The target is a MerR family transcriptional regulator from Actinomycetes, or possibly one domain of it. The binding site is mostly helical, with a few loop residues, and the binder is a 91-residue miniprotein. All structures and outcomes here come from a structural model, so they are plausible predictions that no measurement has verified.

Target sequence: MRIGELSSRTGASARSLRYYEQHGLLPTVRQPNGYRGYPESAVQRVRNIQAMLSVGFSVEEIRAFTDCLDDDMRSKPISPLAVRLLEERLRQLDERICRMVNLRVRIQRQLEQLRHRMNAEQRPCTEHKEHEEAV

Starting binder sequence: SEIVELMKEAIEELAKNPDNAEKVKEMRKLLKKFAKSTDNDEKLKLAQEILRLVKEVIKNNRKKGNPNIESPFFLVLLRMVIRRLRRRRRQ

Backbone model:
Amino acid sequence: MRIGELSSRTGASARSLRYYEQHGLLPTVRQPNGYRGYPESAVQRVRNIQAMLSVGFSVEEIRAFTDCLDDDMRSKPISPLAVRLLEERLRQLDERICRMVNLRVRIQRQLEQLRHRMNAEQRPCTEHKEHEEAV
Amino acid sequence: SEIVELMKEAIEELAKNPDNAEKVKEMRKLLKKFAKSTDNDEKLKLAQEILRLVKEVIKNNRKKGNPNIESPFFLVLLRMVIRRLRRRRRQ
């Protein structure tokens, strides 16, 4: 198949596919007519590359797996080391999420304080709000 | 520690292929020193040496047409360890 069909079937842009080729992740096959051709296995290879990128593997790290990328990884025996590595990545990600949630709470509190000050500075006369505000 | 146990498990997976025997022997020695060390600079050098050996295993497995998935996962683990040790050096 040509690059346009591979792009369509995988959702990867032509620029991304050429980037994978440049970094040795996606081998090119020249057709007799000189056009760039891709075997059917290239679809699974691109999907595996996309999946590994999505969980934070670098291009250099993915290249170390290059002999294993043409197969559906779900049909392979489970690597115990892969499980342990991904568990550690999840733990590290959970710590980052917690820090980001705490940051969000701090920003929200500061924004509420600033809005409170802004409203007090813009209200030169008293308003009666006894029954309209909930606490 | 938990990371040392992961590294030990990874080395023993490589040991299942007898072609790796010499490198596995060296990796075990380096890991033992890594586990005993309290000096982050020494730990960093030991982890980098283990990484070099893992890269050689990956190359040799390709030459012999005998790739496995455990060596690349160990490489990723070692890169993680090295990044953490470099952050500590800056502290």

Each round makes several substitutions in the binder and compares the result with the baseline, the best design up to that point.

Round 1 makes I69L, F73Y and M80L, all in helix 4. I69 rests on target F65, F73 sits among target F65, S79, L81, A82 and L85, and M80 lies against target L85, E88 and R89. The predicted effect is negative. The model cannot place the variant reliably, so no contacts explain why these conservative changes lose together.

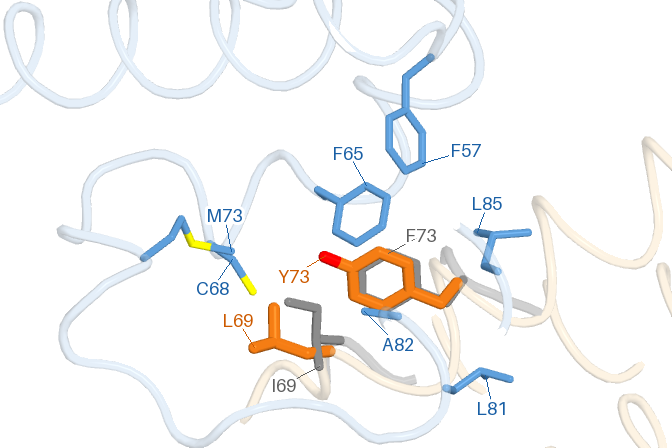
F73Y and I69L near target F65, L81 and L85, with old side chains gray, new ones orange and target residues blue. Throughout, dashed lines are the polar contacts of just the one model drawn; only those that persist from model to model count as bonds in the text.

Round 2 returns to the starting design with V76L, M80L and R88M. V76 touches target F57, E61 and L85, M80 touches target L85, E88 and R89, and binder R88 has no lasting contact. The combination is computed to be favorable and becomes the baseline. L76 additionally reaches target F65, L80 trades target L85 for packing and a backbone hydrogen bond with Q92, and M88 stays clear. Binder L77 gains target R84 and E88, while binder R79 loses its salt bridge to target E60. Leucine's extra carbon at 76 may fill the hydrophobic patch better, though no substitution is isolated.

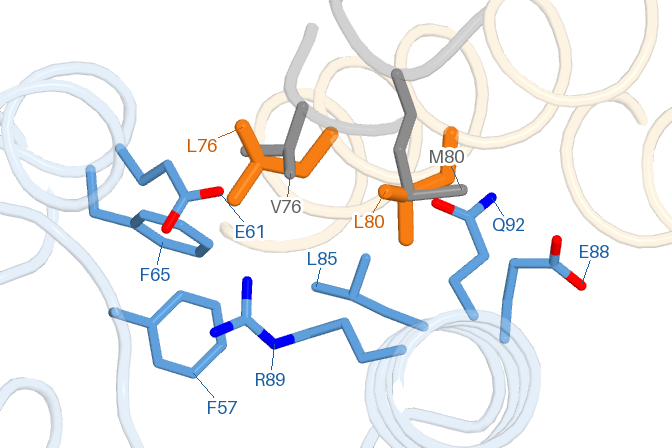
V76L and M80L with target F57, F65, L85 and Q92.

Round 3 tries L6Y, F73Y and R84Y. L6, in helix 1, leans on target R84, F73 occupies its patch between target F65 and L85, and binder R84 forms a salt bridge with target E88. This variant is less likely to bind, by the model. Y6 and Y73 keep their predecessors' partners, but Y84 only grazes target R91 and Q92, and binder L77 loses target R84. The missing salt bridge is a plausible cause.

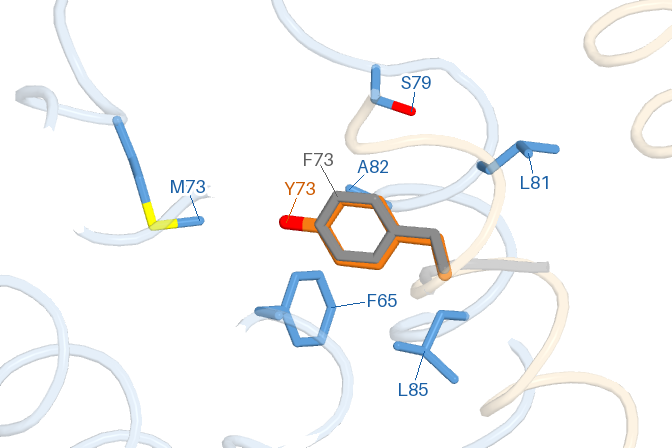
F73Y with target F65, S79, L81, A82 and L85.

Round 4 combines L6D, L80Y and R87W. L6 contacts target R84, L80 fits against target E88, R89 and Q92, and R87, in helix 4, pairs with target E95. The predicted effect is strongly negative. No dependable pose emerges. Tyrosine may be too bulky at 80, but the variant also gives up a nonpolar side chain at 6 and a positive charge at 87.

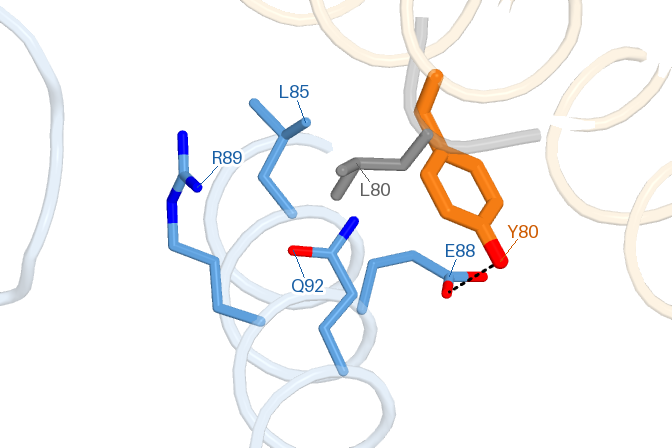
L80Y with target L85, E88, R89 and Q92.

In round 5 the substitutions are E9Y, F74M and L76Y. E9, in helix 1, makes a salt bridge with target R84, F74 brushes target L81, and L76 nestles among target F57, E61, F65 and L85. The set is predicted to be very harmful. The binder's position becomes uncertain, perhaps because a large ring with a polar hydroxyl does not fit the space that leucine fills at 76.

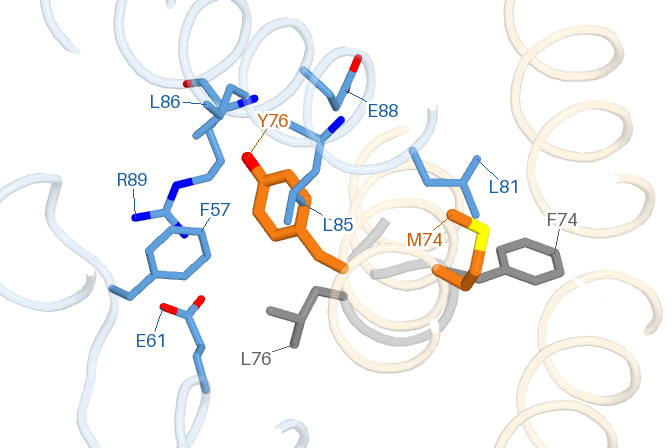
L76Y and F74M overlaid on the baseline pose, near target F57, E61, L81 and L85.

Round 6 introduces R62K, I69V and L77M. R62, in helix 3, pairs with target D67, I69 touches target F65 and M73, and L77 spans target R84, L85 and E88. The result is computed to be highly unfavorable. K62 preserves the salt bridge and V69 exchanges target M73 for C68, but M77 retains only target R84. Thinner packing along helix 4 is a likely contributor.

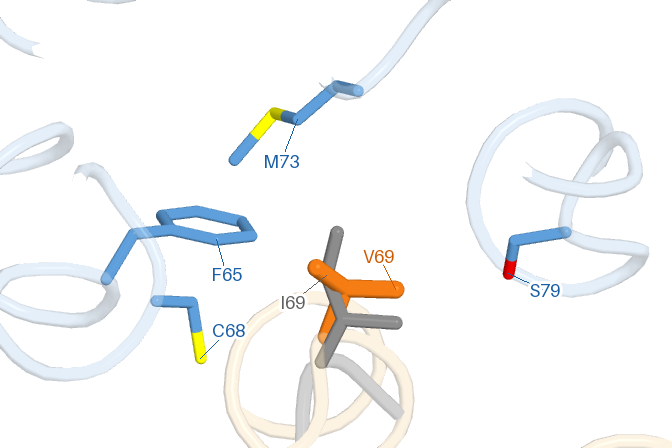
I69V with target F65, C68 and M73.

Round 7 brings E13R, R62E, F73L and R84N. E13, in helix 1, lies on target P80 and L81, and F73 covers the patch around target F65 and L85. Binder R62 and R84 pair with target D67 and E88, respectively. By the model, the variant is much less likely to bind. Its placement is unresolved, but E62 would face a like charge, N84 cannot form a salt bridge, and L73 offers less surface than a ring.

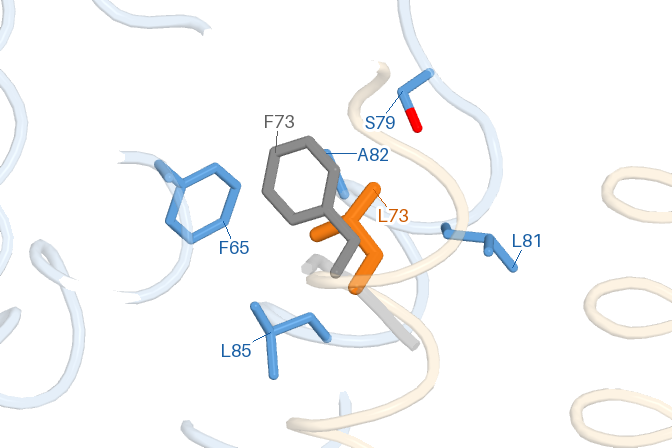
F73L overlaid on the baseline pose, with target F65, L81 and L85.

Round 8 consists of A10G, I69L and F73Y. A10, in helix 1, meets target L81, I69 touches target F65 and M73, and F73 contacts target F65, S79, L81, A82 and L85. The predicted effect is positive, and this design becomes the baseline. G10 only skims target L81, L69 lies against target F65, C68 and K76, and Y73 keeps all of phenylalanine's partners. Removing the methyl group at 10 may leave room for helix 4 to settle. Both I69L and F73Y were in the losing set of round 1, so their value seems to depend on the surrounding sequence.

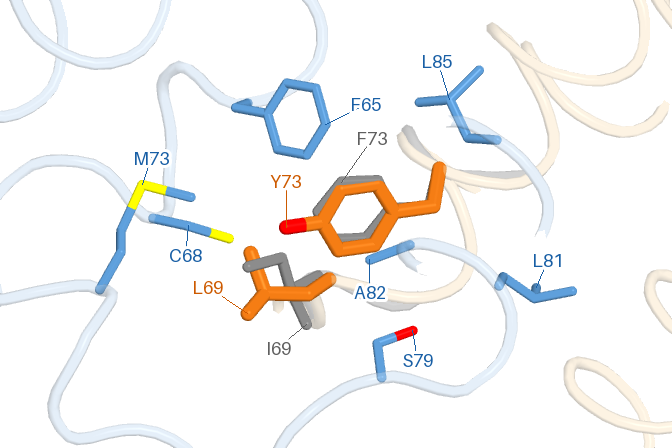
F73Y and I69L with target F65, C68, L81 and L85.

Round 9 tests N68V, R83H and R87K. N68, in the loop before helix 4, brushes target C68, R83 grazes target Q92, and R87 sits near the like charge of target R99. The changes are computed to be strongly unfavorable. The model finds no trustworthy pose, and the sparse original contacts do not explain so large a loss.

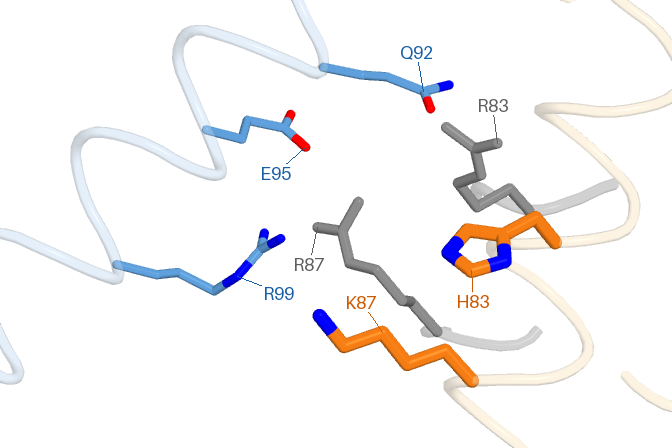
R83H and R87K overlaid on the baseline pose, with target Q92, E95 and R99.

Round 10 makes E70D, R84H and R87Q in helix 4. E70 lightly touches target S79 and L81, binder R84 pairs with target E88 and rests on target Q92, and R87 is near target R99. Together they are predicted to be very harmful. The complex is no longer well defined. Histidine is shorter than arginine and mostly uncharged, so it probably cannot sustain the salt bridge.

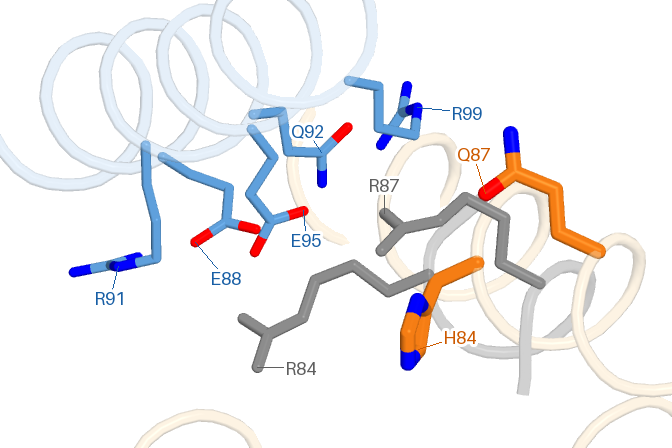
R84H and R87Q overlaid on the baseline pose, with target E88, Q92 and R99.

Round 11 applies E2D, L69F and R87P. E2, in helix 1, pairs with target R91, L69 contacts target F65, C68 and K76, and R87 neighbors target R99. The predicted effect is negative. D2 and P87 make no persistent contact, and F69 gains target M73 but leaves F65. The lost salt bridge, the shifted packing or proline's tendency to break a helix could each be responsible.

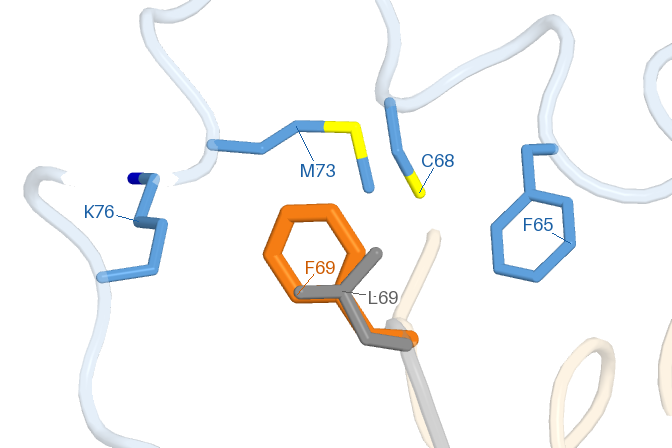
L69F with target F65, C68, M73 and K76.

Round 12 carries E9S, N68G and L77I. E9 forms a salt bridge with target R84, N68 brushes target C68, and L77 spans target R84, L85 and E88. The set is predicted to be harmless but no improvement, so the baseline stays. S9 hydrogen-bonds to target R84, G68 still skims target C68, and I77 touches target L81, R84 and L85. Each apparently does enough of its predecessor's job.

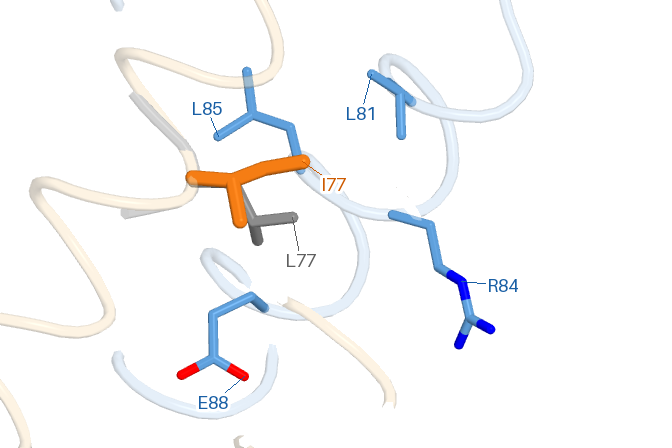
L77I with target L81, R84, L85 and E88.

Round 13 involves N68S, Y73E, L76V and R83K. N68 and R83 lightly contact target C68 and Q92, respectively, while Y73 and L76 both press on target F65 and L85. Binding is far less likely, by the model. No reliable pose is found. Placing a carboxylate on the hydrophobic patch is probably costly, and valine shortens the neighboring side chain as well.

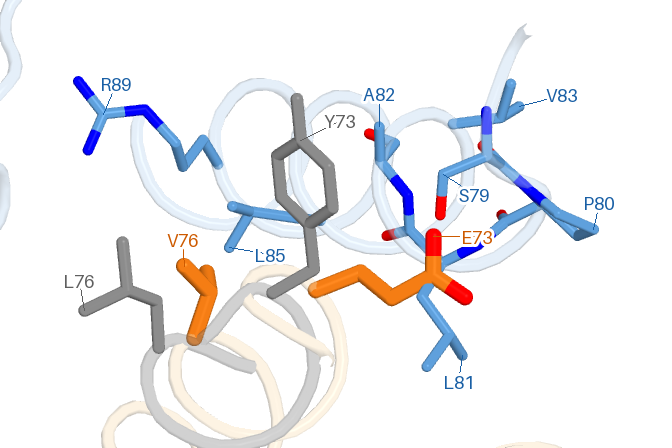
Y73E and L76V overlaid on the baseline pose, near target L81, A82 and L85.

Round 14 changes helix 3 with N40L, L44I, K63D and K64R, none at a position in regular contact with the target. The outcome is computed to be favorable, and all four enter the baseline. The new residues also stay off the target, and binder R84 loses its contact with target Q92. The interface does not explain the gain, which may arise within the binder's own fold.

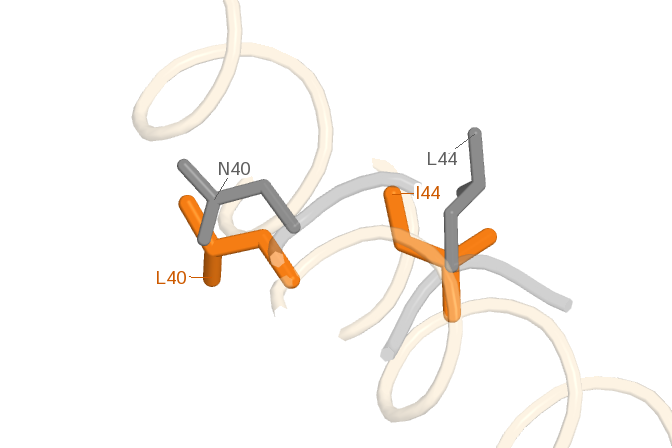
N40L and L44I, with no target residue close enough to be drawn.

Round 15 makes E13L, I58Y and R84D. E13 rests on target P80 and L81, I58 in helix 3 grazes target D67, and binder R84 pairs with target E88. The predicted effect is large and negative. The model cannot settle on a pose. Aspartate at 84 would turn attraction to target E88 into repulsion, although the other two substitutions may contribute.

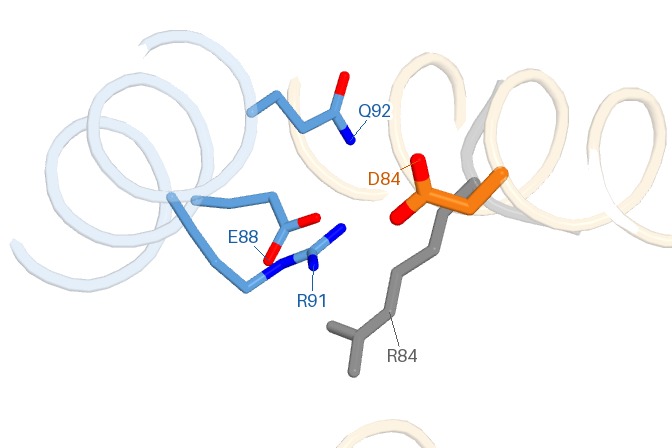
R84D overlaid on the baseline pose, with target E88, R91 and Q92.

Round 16 tries V4A, E49Q and N68S. V4 in helix 1 and E49 in helix 3 have no sustained target contact, and N68 brushes target C68. The effect is computed to be about neutral, and the baseline is unchanged. A4 and Q49 remain off the interface and S68 keeps the same light touch, which suggests that N68S was not the main problem in round 13.

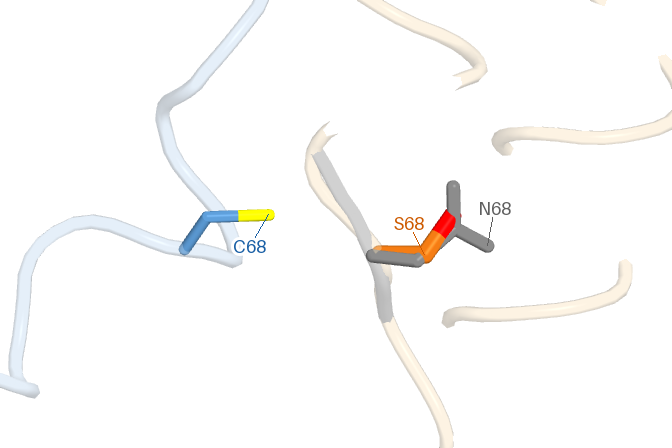
N68S beside target C68.

Round 17 combines E13Y, R62H, L69Y and L80R. E13 lies on target P80 and L81, and R62 pairs with target D67. L69 contacts target F65, C68 and K76, and L80 contacts target L85, E88, R89 and Q92. The combination is predicted to be harmful. Y13 keeps its partners, Y69 adds target M73 and a hydrogen bond to the backbone of target C68, and R80 gains a salt bridge with target E61. However, R80 leaves target L85 and faces the positive charge of target R89, while H62 trades its salt bridge for a hydrogen bond. These costs may outweigh the added contacts.

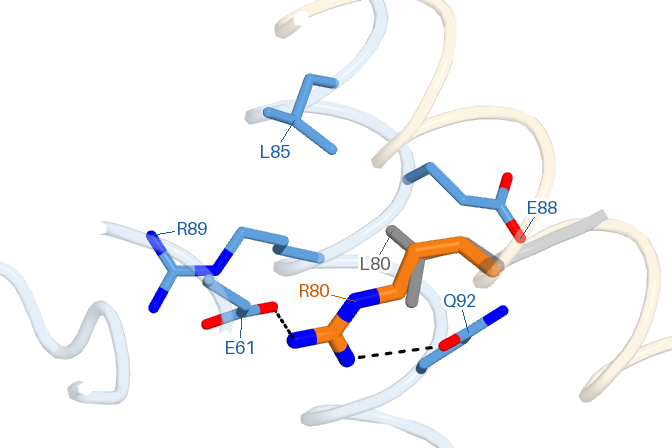
L80R with target E61, L85, R89 and Q92.

Round 18 introduces E22P in helix 2, along with V81L and R90A in helix 4. None of the original residues touches the target consistently. The variant is about as likely to bind as the baseline, by the model, and is not kept. L81 of the binder reaches target E88, while P22 and A90 remain clear, so one more peripheral contact seems to add little.

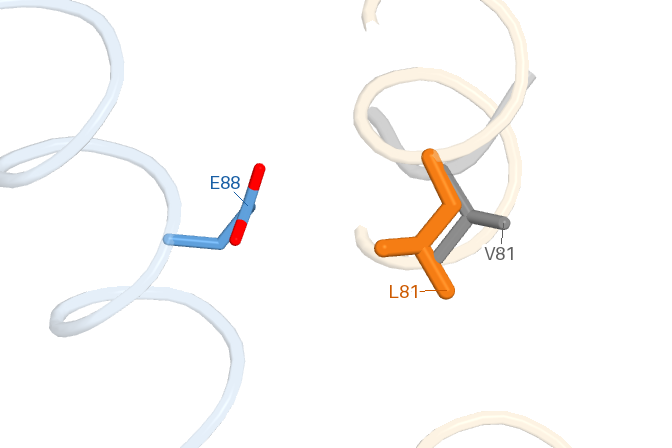
V81L beside target E88.

The best design overall is that of round 14. It carries V76L, M80L and R88M from round 2, A10G, I69L and F73Y from round 8, and its own N40L, L44I, K63D and K64R. Its interface is modelled with confidence, and it is predicted to be much more likely to bind than the starting design.

Final binder sequence: SEIVELMKEGIEELAKNPDNAEKVKEMRKLLKKFAKSTDLDEKIKLAQEILRLVKEVIKNNRDRGNPNLESPYFLLLLRLVIRRLRRMRRQ

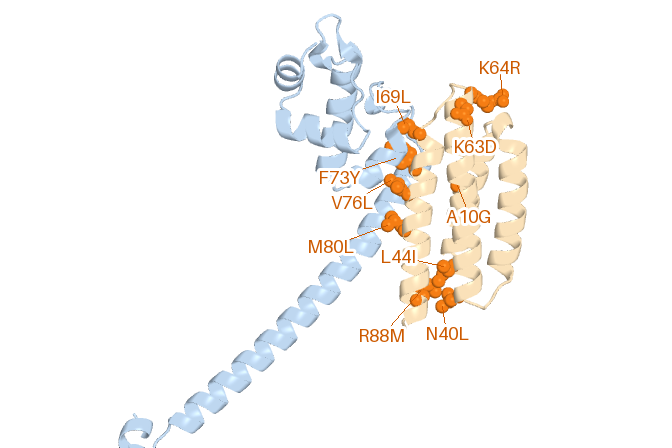
The final complex, with the target pale blue, the binder pale orange and side chains that differ from the start as orange spheres.

The predictions favor a binder whose helix 4 lays a largely nonpolar face across target F57, F65, L81 and L85. That face has an aromatic ring at 73, tyrosine in the best design, with leucine at 69, 76 and 80 and leucine or isoleucine at 77. Binder P72 adds packing on target A64 and F65. Around this core, the favored designs keep arginine at 62 for target D67 and at 84 for target E88. In helix 1 they have leucine at 6 and glutamate or serine at 9 against target R84, and glutamate at 13 over target P80 and L81. Binder R83 and R87 are also best kept, since every variant replacing either one loses, though their contacts do not show why.

The predictions disfavor charge at 73 or 80, aromatic rings at 69, 76 or 80, methionine at 77, and acids opposite target D67 or E88. Because substitutions were always made in groups, these preferences are inferences about individual positions, and a residue that loses in one combination may still help in another.